# Minibinder variants against the regulatory protein RecX

The target is regulatory protein RecX from Thermoprotei, or possibly one domain of it. Its binding site is a largely hydrophobic stretch of helix and the loops beside it.

Target sequence: MVRQVGRRRKKPYPHDSDIAEALLRVLVEKPLLHPQDLVDEVRRELEEQGFYAGLVNARRVWRIYRRLVERGRMPDVLMVMSDRDYGSEYC

Starting 89-residue minibinder: SHGGYSDRELEELKRRAESVRKRSFRMSLSPAYTGSETRELFGFVLRALNLLHRHQDAWRKGEPEEIRRVERELEELERDFREFLRRVQ

This is the structural model for those sequences.
Amino acid sequence: MVRQVGRRRKKPYPHDSDIAEALLRVLVEKPLLHPQDLVDEVRRELEEQGFYAGLVNARRVWRIYRRLVERGRMPDVLMVMSDRDYGSEYC
Amino acid sequence: SHGGYSDRELEELKRRAESVRKRSFRMSLSPAYTGSETRELFGFVLRALNLLHRHQDAWRKGEPEEIRRVERELEELERDFREFLRRVQ
């Protein structure tokens, strides 16, 4: 166990796999989540799991979202990847 | 009041669609299912999500005919999902 009570303020940084897991948990639990809220909800979920989420930015979260959909790991539940005619900035 | 629907009935339609979406989504993440079964589960997730968006919009706008269409489509979705569950036991 790397967690040590009373040591320094050392929350682990999340890896991409930790962010992917948090993203999936958020999307499973929140059916009508607006895309503009995704990054904040993922950061909140990561902090609840004990990670330092301060360096988890929008570009990284959305890259992981796109990767999950493209690899067939989840459907495009936020409806942001259909095409570029909508000028979407979420993908 | 939305064309014969009480707020309780509207909330129940929402809950039923949320149940299908959440269960099918969780199942789609399981390694227990084939690629084909996972794609079917994605389909159930997206159908349920579409109904939730239409329900929310129709409830907000007071459009009872659309709520009736959502209810019919939800019944079809629930039937199709139950049949899928029987196939994959």
């Amino acid at each position: 166990m790397v967690r040590q009570v009373g040591r320094r303020r050392k929350k682990p940084y999340p890896h991409d796999s930790d962010i992917a897991e948090a993203l999936l948990r958020v999307l499973v639990e929140k059916p009508l989540l607006h895309p503009q809220d995704l990054v904040d909800e993922v950061r909140r979920e990561l902090e609840e799991q004990g990670f330092y989420a301060g360096l988890v930015n929008a570009r990284r979260v959305w890259r992981i979202y796109r990767r999950l959909v493209e690899r067939g790991r989840m459907p495009d539940v936020l409806m942001v990847m259909s095409d570029r005619d909508y000028g979407s900035e979420y993908c | 009041s939305h064309g014969g629907y009480s707020d309780r009935e509207l909330e129940e339609l929402k809950r039923r669609a949320e149940s299908v979406r959440k269960r099918s989504f969780r199942m789609s993440l399981s390694p227990a299912y084939t690629g084909s079964e996972t794609r079917e589960l994605f389909g159930f997730v997206l159908r349920a999500l579409n109904l939730l968006h239409r329900h929310q919009d129709a409830w907000r706008k007071g459009e009872p005919e659309e709520i009736r269409r959502v209810e019919r489509e939800l019944e079809e979705l629930e039937r199709d999902f139950r049949e899928f569950l029987r196939r994959v036991q």

Every structure and outcome here is computed, and none comes from an experiment.

Binder helix 1 lies against target helix residues L24, L27, V28 and E29. Binder helix 2 meets two target loops, one at L32 and the other from G72 to V77. Each variant adds mutations to the working design, the best binder so far.

## R21L and H53W

Is this variant predicted to improve on the starting design? No, it is a step backward. Binder R21 hydrogen-bonds to the backbone of target L27 and V28, whereas leucine keeps only the contact with target P31. Binder W53 meets target L32 as histidine does. The lost bonds may outweigh new packing between binder L52 and target L32.

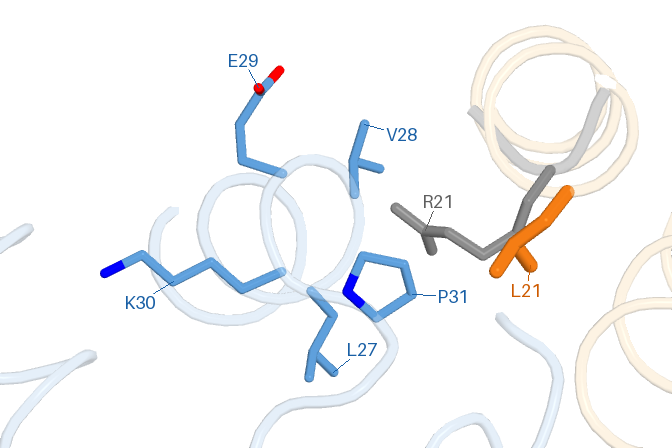
R21L beside target L27, V28 and P31, with the old side chain gray, the new one orange and target residues blue. Each close-up shows one of several predicted models, with close polar atoms joined by dashes; the discussion ignores those that don't recur across predictions.

## K22F and F42I

Would these mutations be expected to raise or lower binding? Lower it sharply, most likely. No reliable complex emerges. Binder K22 normally forms a salt bridge with target E29, and binder F42 covers target G72, M74 and P75, so either replacement could be responsible.

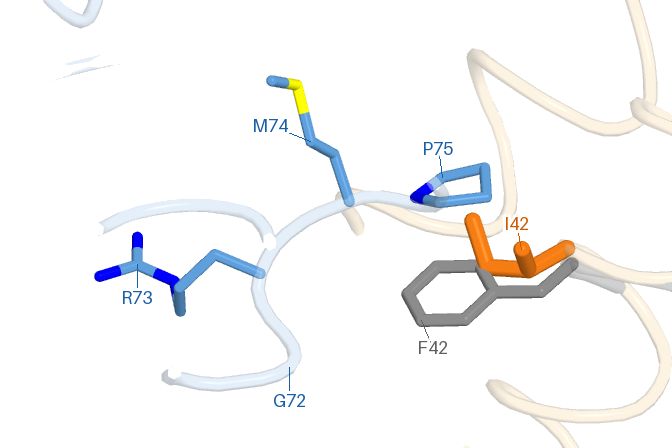
F42I near target G72, M74 and P75, overlaid on the working design's pose.

## R21E and L46F

Would ordering this pair give a better binder? No, a far worse one is predicted, with no dependable placement. Glutamate cannot donate arginine's hydrogen bonds to the target backbone, and phenylalanine may be too bulky where binder L46 meets target P75.

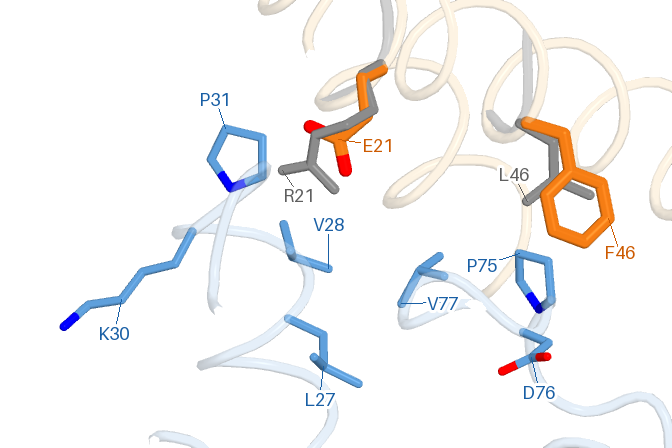
R21E and L46F near target V28, P31 and P75, overlaid on the working design's pose.

## R21F and L52F

Is this variant predicted to be an improvement? Yes, a large one, and it becomes the working design. Binder F21 gives up the backbone bonds and rests on target V28 and P31. Binder F52 presses against target P31 and L32, which leucine only grazes, while binder L46 gains target V77 and binder L49 gains target P31. Broader hydrophobic contact plausibly helps, though neither mutation is tested alone.

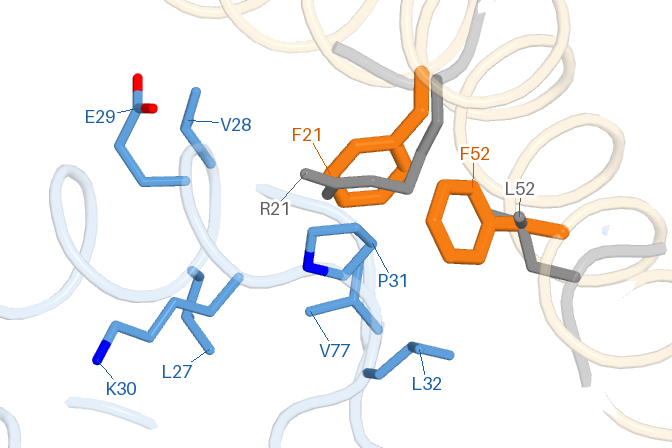
R21F and L52F beside target V28, P31 and L32.

## F25M and F42I

Should this pair raise or lower predicted binding? Lower it greatly. The binder has no convincing position once two rings are gone: its F25, which spans target L27, V28, M74 and V77, and its F42, which covers target G72 through P75. The aliphatic replacements may fit these surfaces poorly.

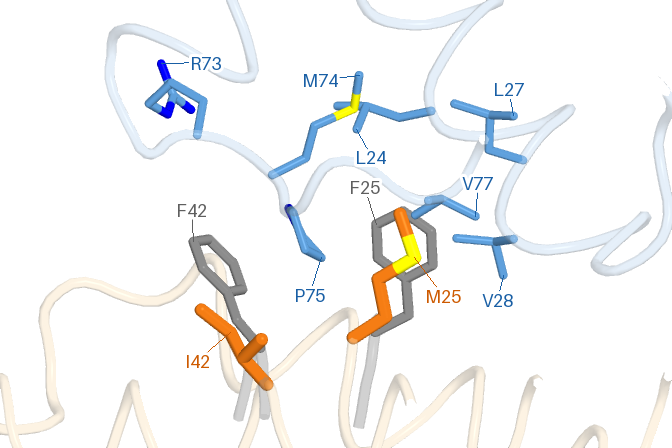
F25M and F42I beside target V28, M74 and P75.

## F21N and L46M

Would these mutations give a better binder? No, a predicted equivalent, so the working design stays. Binder N21 hardly reaches target P31, but binder M46 extends to target D76 and M79, and binder K22 adds a hydrogen bond to the target E29 backbone. Gains may offset losses.

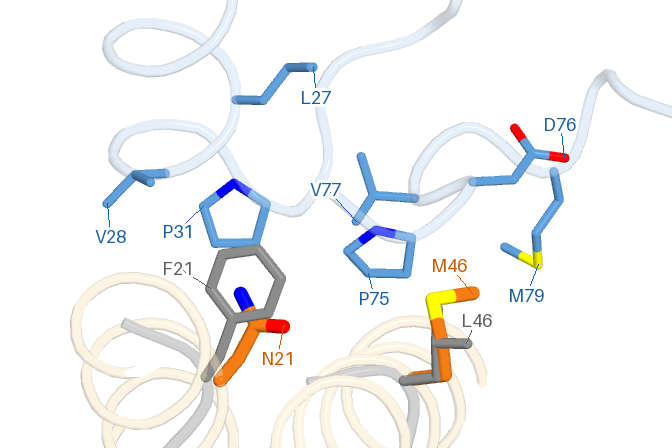
F21N and L46M beside target P31, D76, V77 and M79.

## F21Y and H53L

Is an improvement predicted here? No, the two designs are roughly equal, and neither mutation is kept. Binder Y21 retains the ring's packing and hydrogen-bonds to the target L27 backbone. Binder L53 loses histidine's bond to the target P31 backbone and most of its contact with target L32, perhaps an even trade.

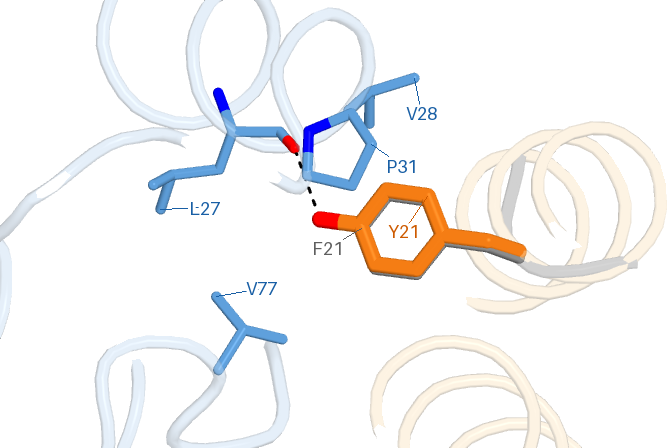
F21Y beside target L27, V28 and P31.

## F25M and F52W

Would binding be expected to rise or fall? Most likely it falls steeply. Binder M25 picks up target P75 but loses L27 and M74. Binder W52 loses target P31, and binder L46 leaves target V77. Both replacements are hydrophobic, which suggests that shape matters too.

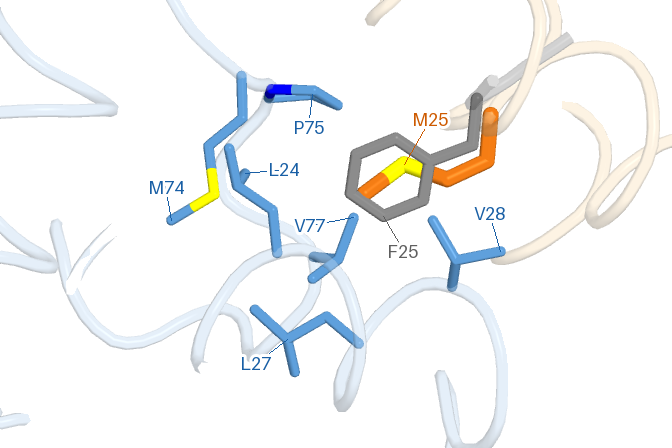
F25M among target L27, V28, M74 and V77.

## F25E and F52M

Would ordering this variant give a better binder? No, it is predicted to be much worse, and its placement is uncertain. Burying a charge at binder position 25 among nonpolar target residues is probably costly, though the effect of F52M cannot be separated.

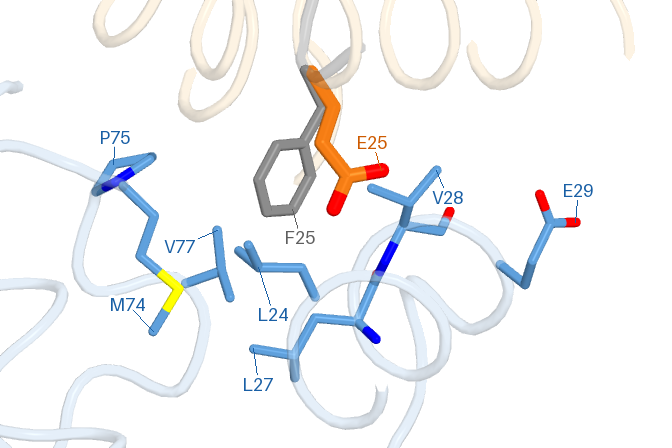
F25E near target L27, V28 and M74, overlaid on the working design's pose.

## V45L and L46F

Is this pair predicted to beat the working design? No, it is a large step backward. Binder L45 still meets target P75, but binder F46 abandons target P75 and V77 and merely brushes D76. Enlarging two neighbors may crowd this loop.

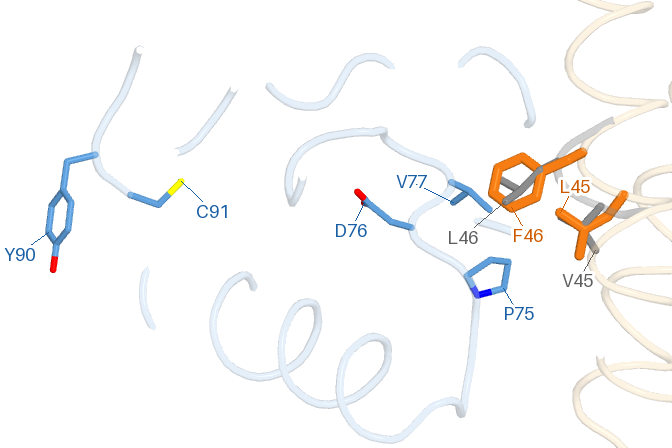
V45L and L46F beside target P75, D76 and V77.

## K22W and V45M

Should these mutations strengthen or weaken modelled binding? Weaken it greatly, leaving no trustworthy complex. Tryptophan cannot make binder K22's salt bridge with target E29, and methionine may be too long where binder V45 meets target P75.

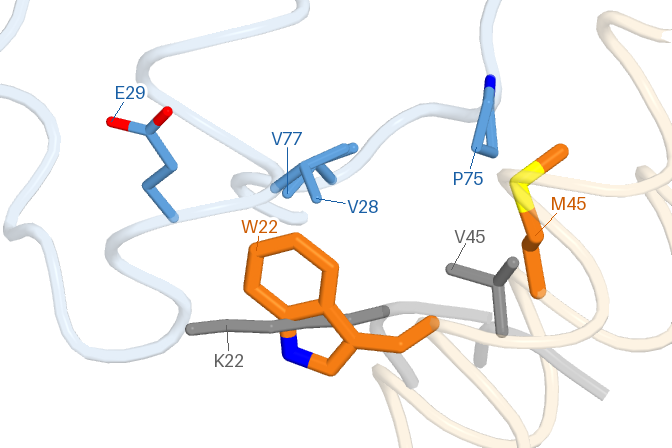
K22W and V45M beside target E29 and P75.

## K22R and R26V

Would this pair give a better binder? No, an equivalent one is expected, and it is set aside. Binder R22 keeps the salt bridge to target E29 and adds hydrogen bonds to the backbone of target V28 and E29. That may compensate as binder V26 loses the second bridge and binder L46 leaves target V77.

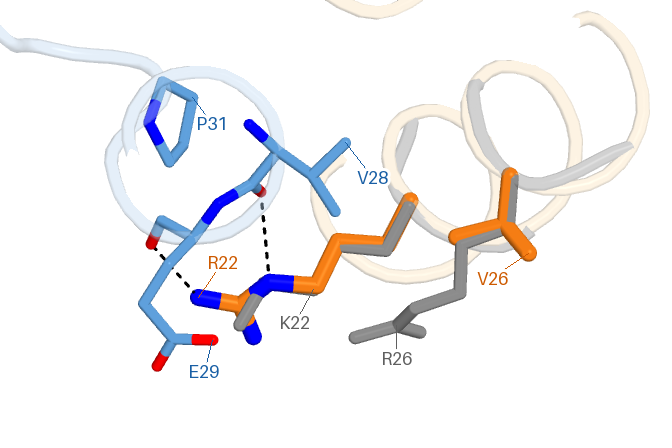
K22R and R26V beside target V28 and E29.

## F25W and F52W

Are two tryptophans predicted to be an improvement? No, they are a major setback. The larger rings may overfill the spaces the binder's phenylalanines occupy, but there is no reliable structure to confirm it.

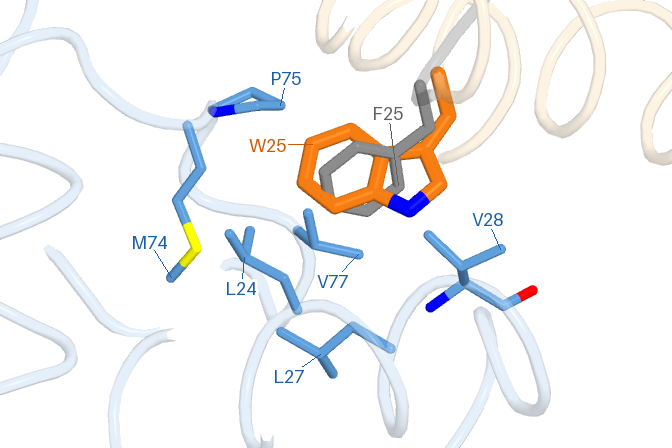
F25W among target L27, V28, M74 and V77.

## L29S and F42V

Would this variant be expected to raise or lower binding? Lower it substantially, with no settled binding position. Binder L29 normally covers target L24, and binder F42 the target loop around M74. Shrinking both probably removes too much packing.

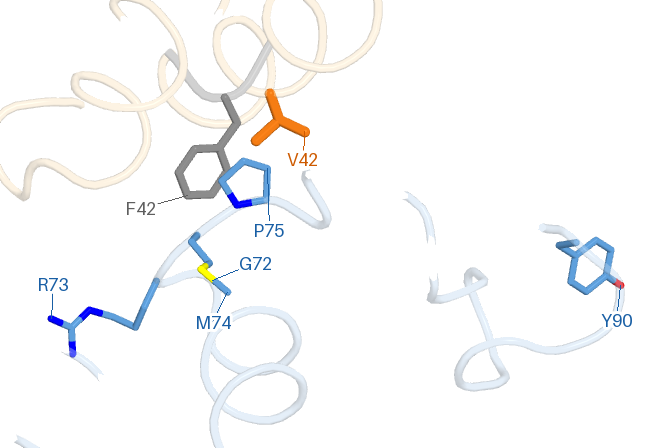
F42V beside target G72, R73, M74 and P75.

## G43R and H53S

Would ordering this pair give a better binder? No, a predicted equal, so the working design stands. Binder position 43 makes no lasting target contact with either residue, and binder S53 only skims target L32. Histidine's contacts appear dispensable.

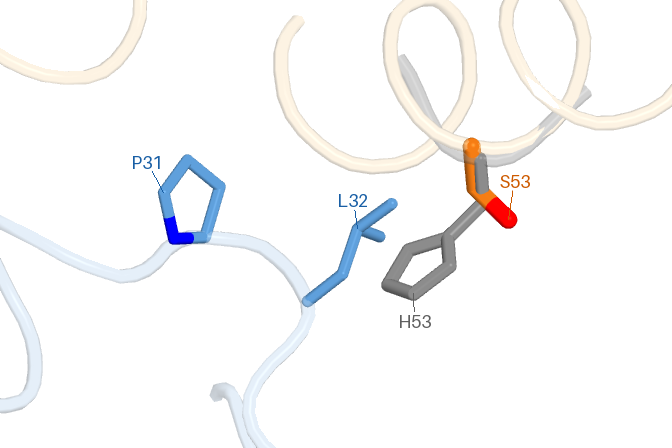
H53S beside target P31 and L32.

## F42H and L49N

Is this variant predicted to improve on the working design? No, it is about level and is not carried forward. Binder H42 holds target M74 and P75 but releases G72 and R73. Binder N49 swaps packing for a hydrogen bond to the target V77 backbone, which may pay for its polarity. Target V77 also gains binder F21 and loses binder L46.

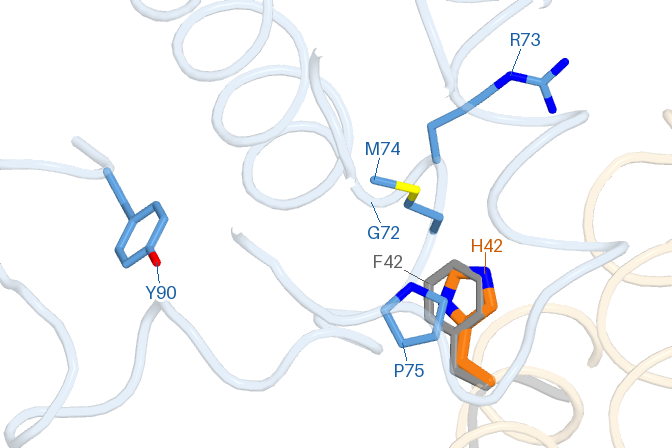
F42H beside target G72, R73, M74 and P75.

## F42H and F52L

Would these mutations be expected to raise or lower binding? Raise it, most likely, and this becomes the working design. Binder H42 again holds target M74 and P75, and the restored binder L52 keeps target P31 and L32. Binder L46 loses target V77, but binder L29 gains packing and a backbone hydrogen bond with target R73. The smaller side chains may let the binder settle differently, though neither earns the credit alone.

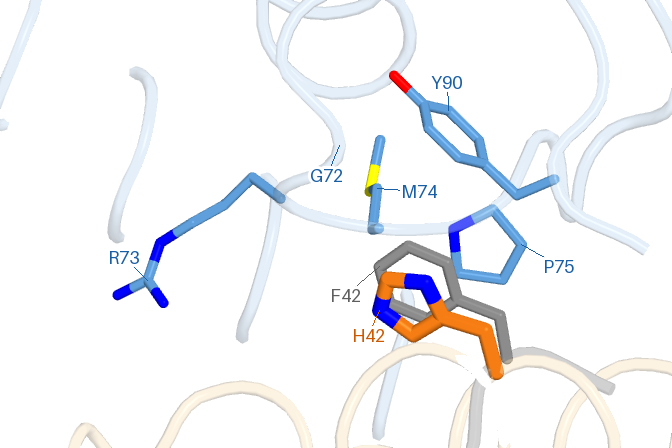
F42H with the target loop from G72 to P75.

## F21Y and L49N

Would this pair give a better binder? No, a comparable one is predicted, and it is not kept. Binder Y21 and N49 hydrogen-bond to the backbone of target L27 and V77, respectively. Losing leucine's packing and binder K22's salt bridge with target E29 may cancel the benefit.

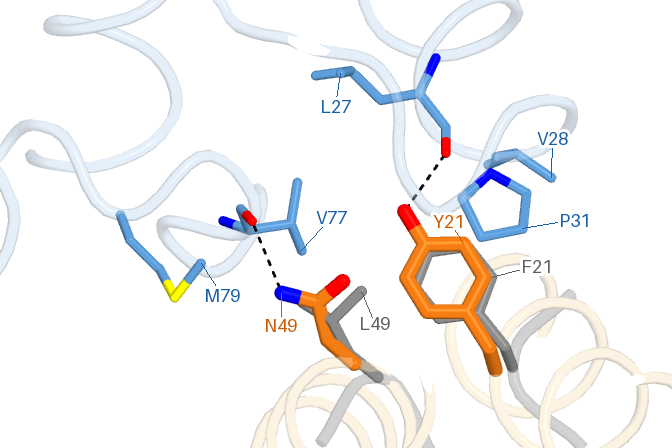
F21Y and L49N beside target L27, P31 and V77.

## E18D and F21I

Is this variant predicted to be an improvement? No, it is far worse. Binder position 18 scarcely reaches target P31 either way. Binder I21 loses target V28, binder L29 loses target R73, and binder L52 loses target P31. Branched isoleucine may shift the interface, although E18D could contribute.

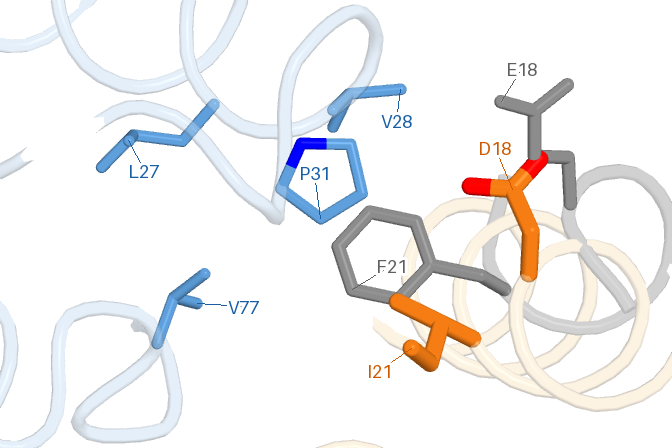
E18D and F21I beside target V28 and P31.

## The best design

The best design overall carries R21F and F42H, with position 52 back to leucine, and is predicted to bind far better than the start.

Final sequence: SHGGYSDRELEELKRRAESVFKRSFRMSLSPAYTGSETRELHGFVLRALNLLHRHQDAWRKGEPEEIRRVERELEELERDFREFLRRVQ

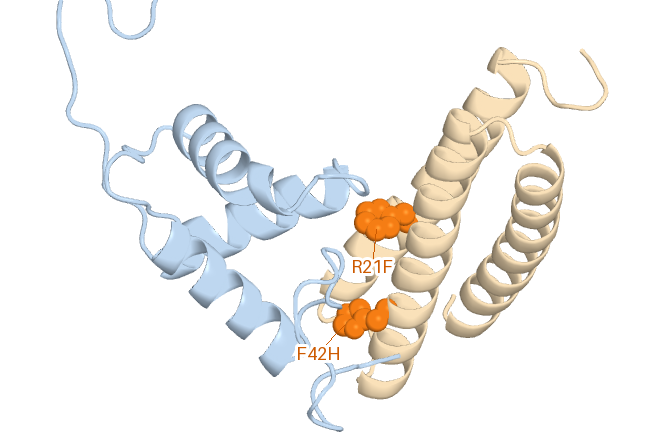
The final complex, with the target pale blue, the binder pale orange and the R21F and F42H side chains as orange spheres.

## What RecX wants from a binder

The predictions favor a closely fitted hydrophobic interface, though paired mutations leave single-position lessons tentative. On binder helix 1, they favor phenylalanine or tyrosine at 21 against target V28 and P31, and phenylalanine at 25 among target L24, L27, V28 and M74. Binder position 22 suits lysine or arginine facing target E29, and binder L29 links target L24 and R73.

On binder helix 2, they favor histidine or phenylalanine at 42 over target M74 and P75, with modest aliphatic residues at 45 and 46. Leucine suffices at binder position 52 against target P31 and L32. Binder position 49 accepts leucine or asparagine, and 26, 43 and 53 allow some change.

In the binder, the predictions argue against replacing F25, removing the positive charge at 22, putting isoleucine or valine at 42 or phenylalanine at 46, and using leucine, isoleucine or glutamate at 21.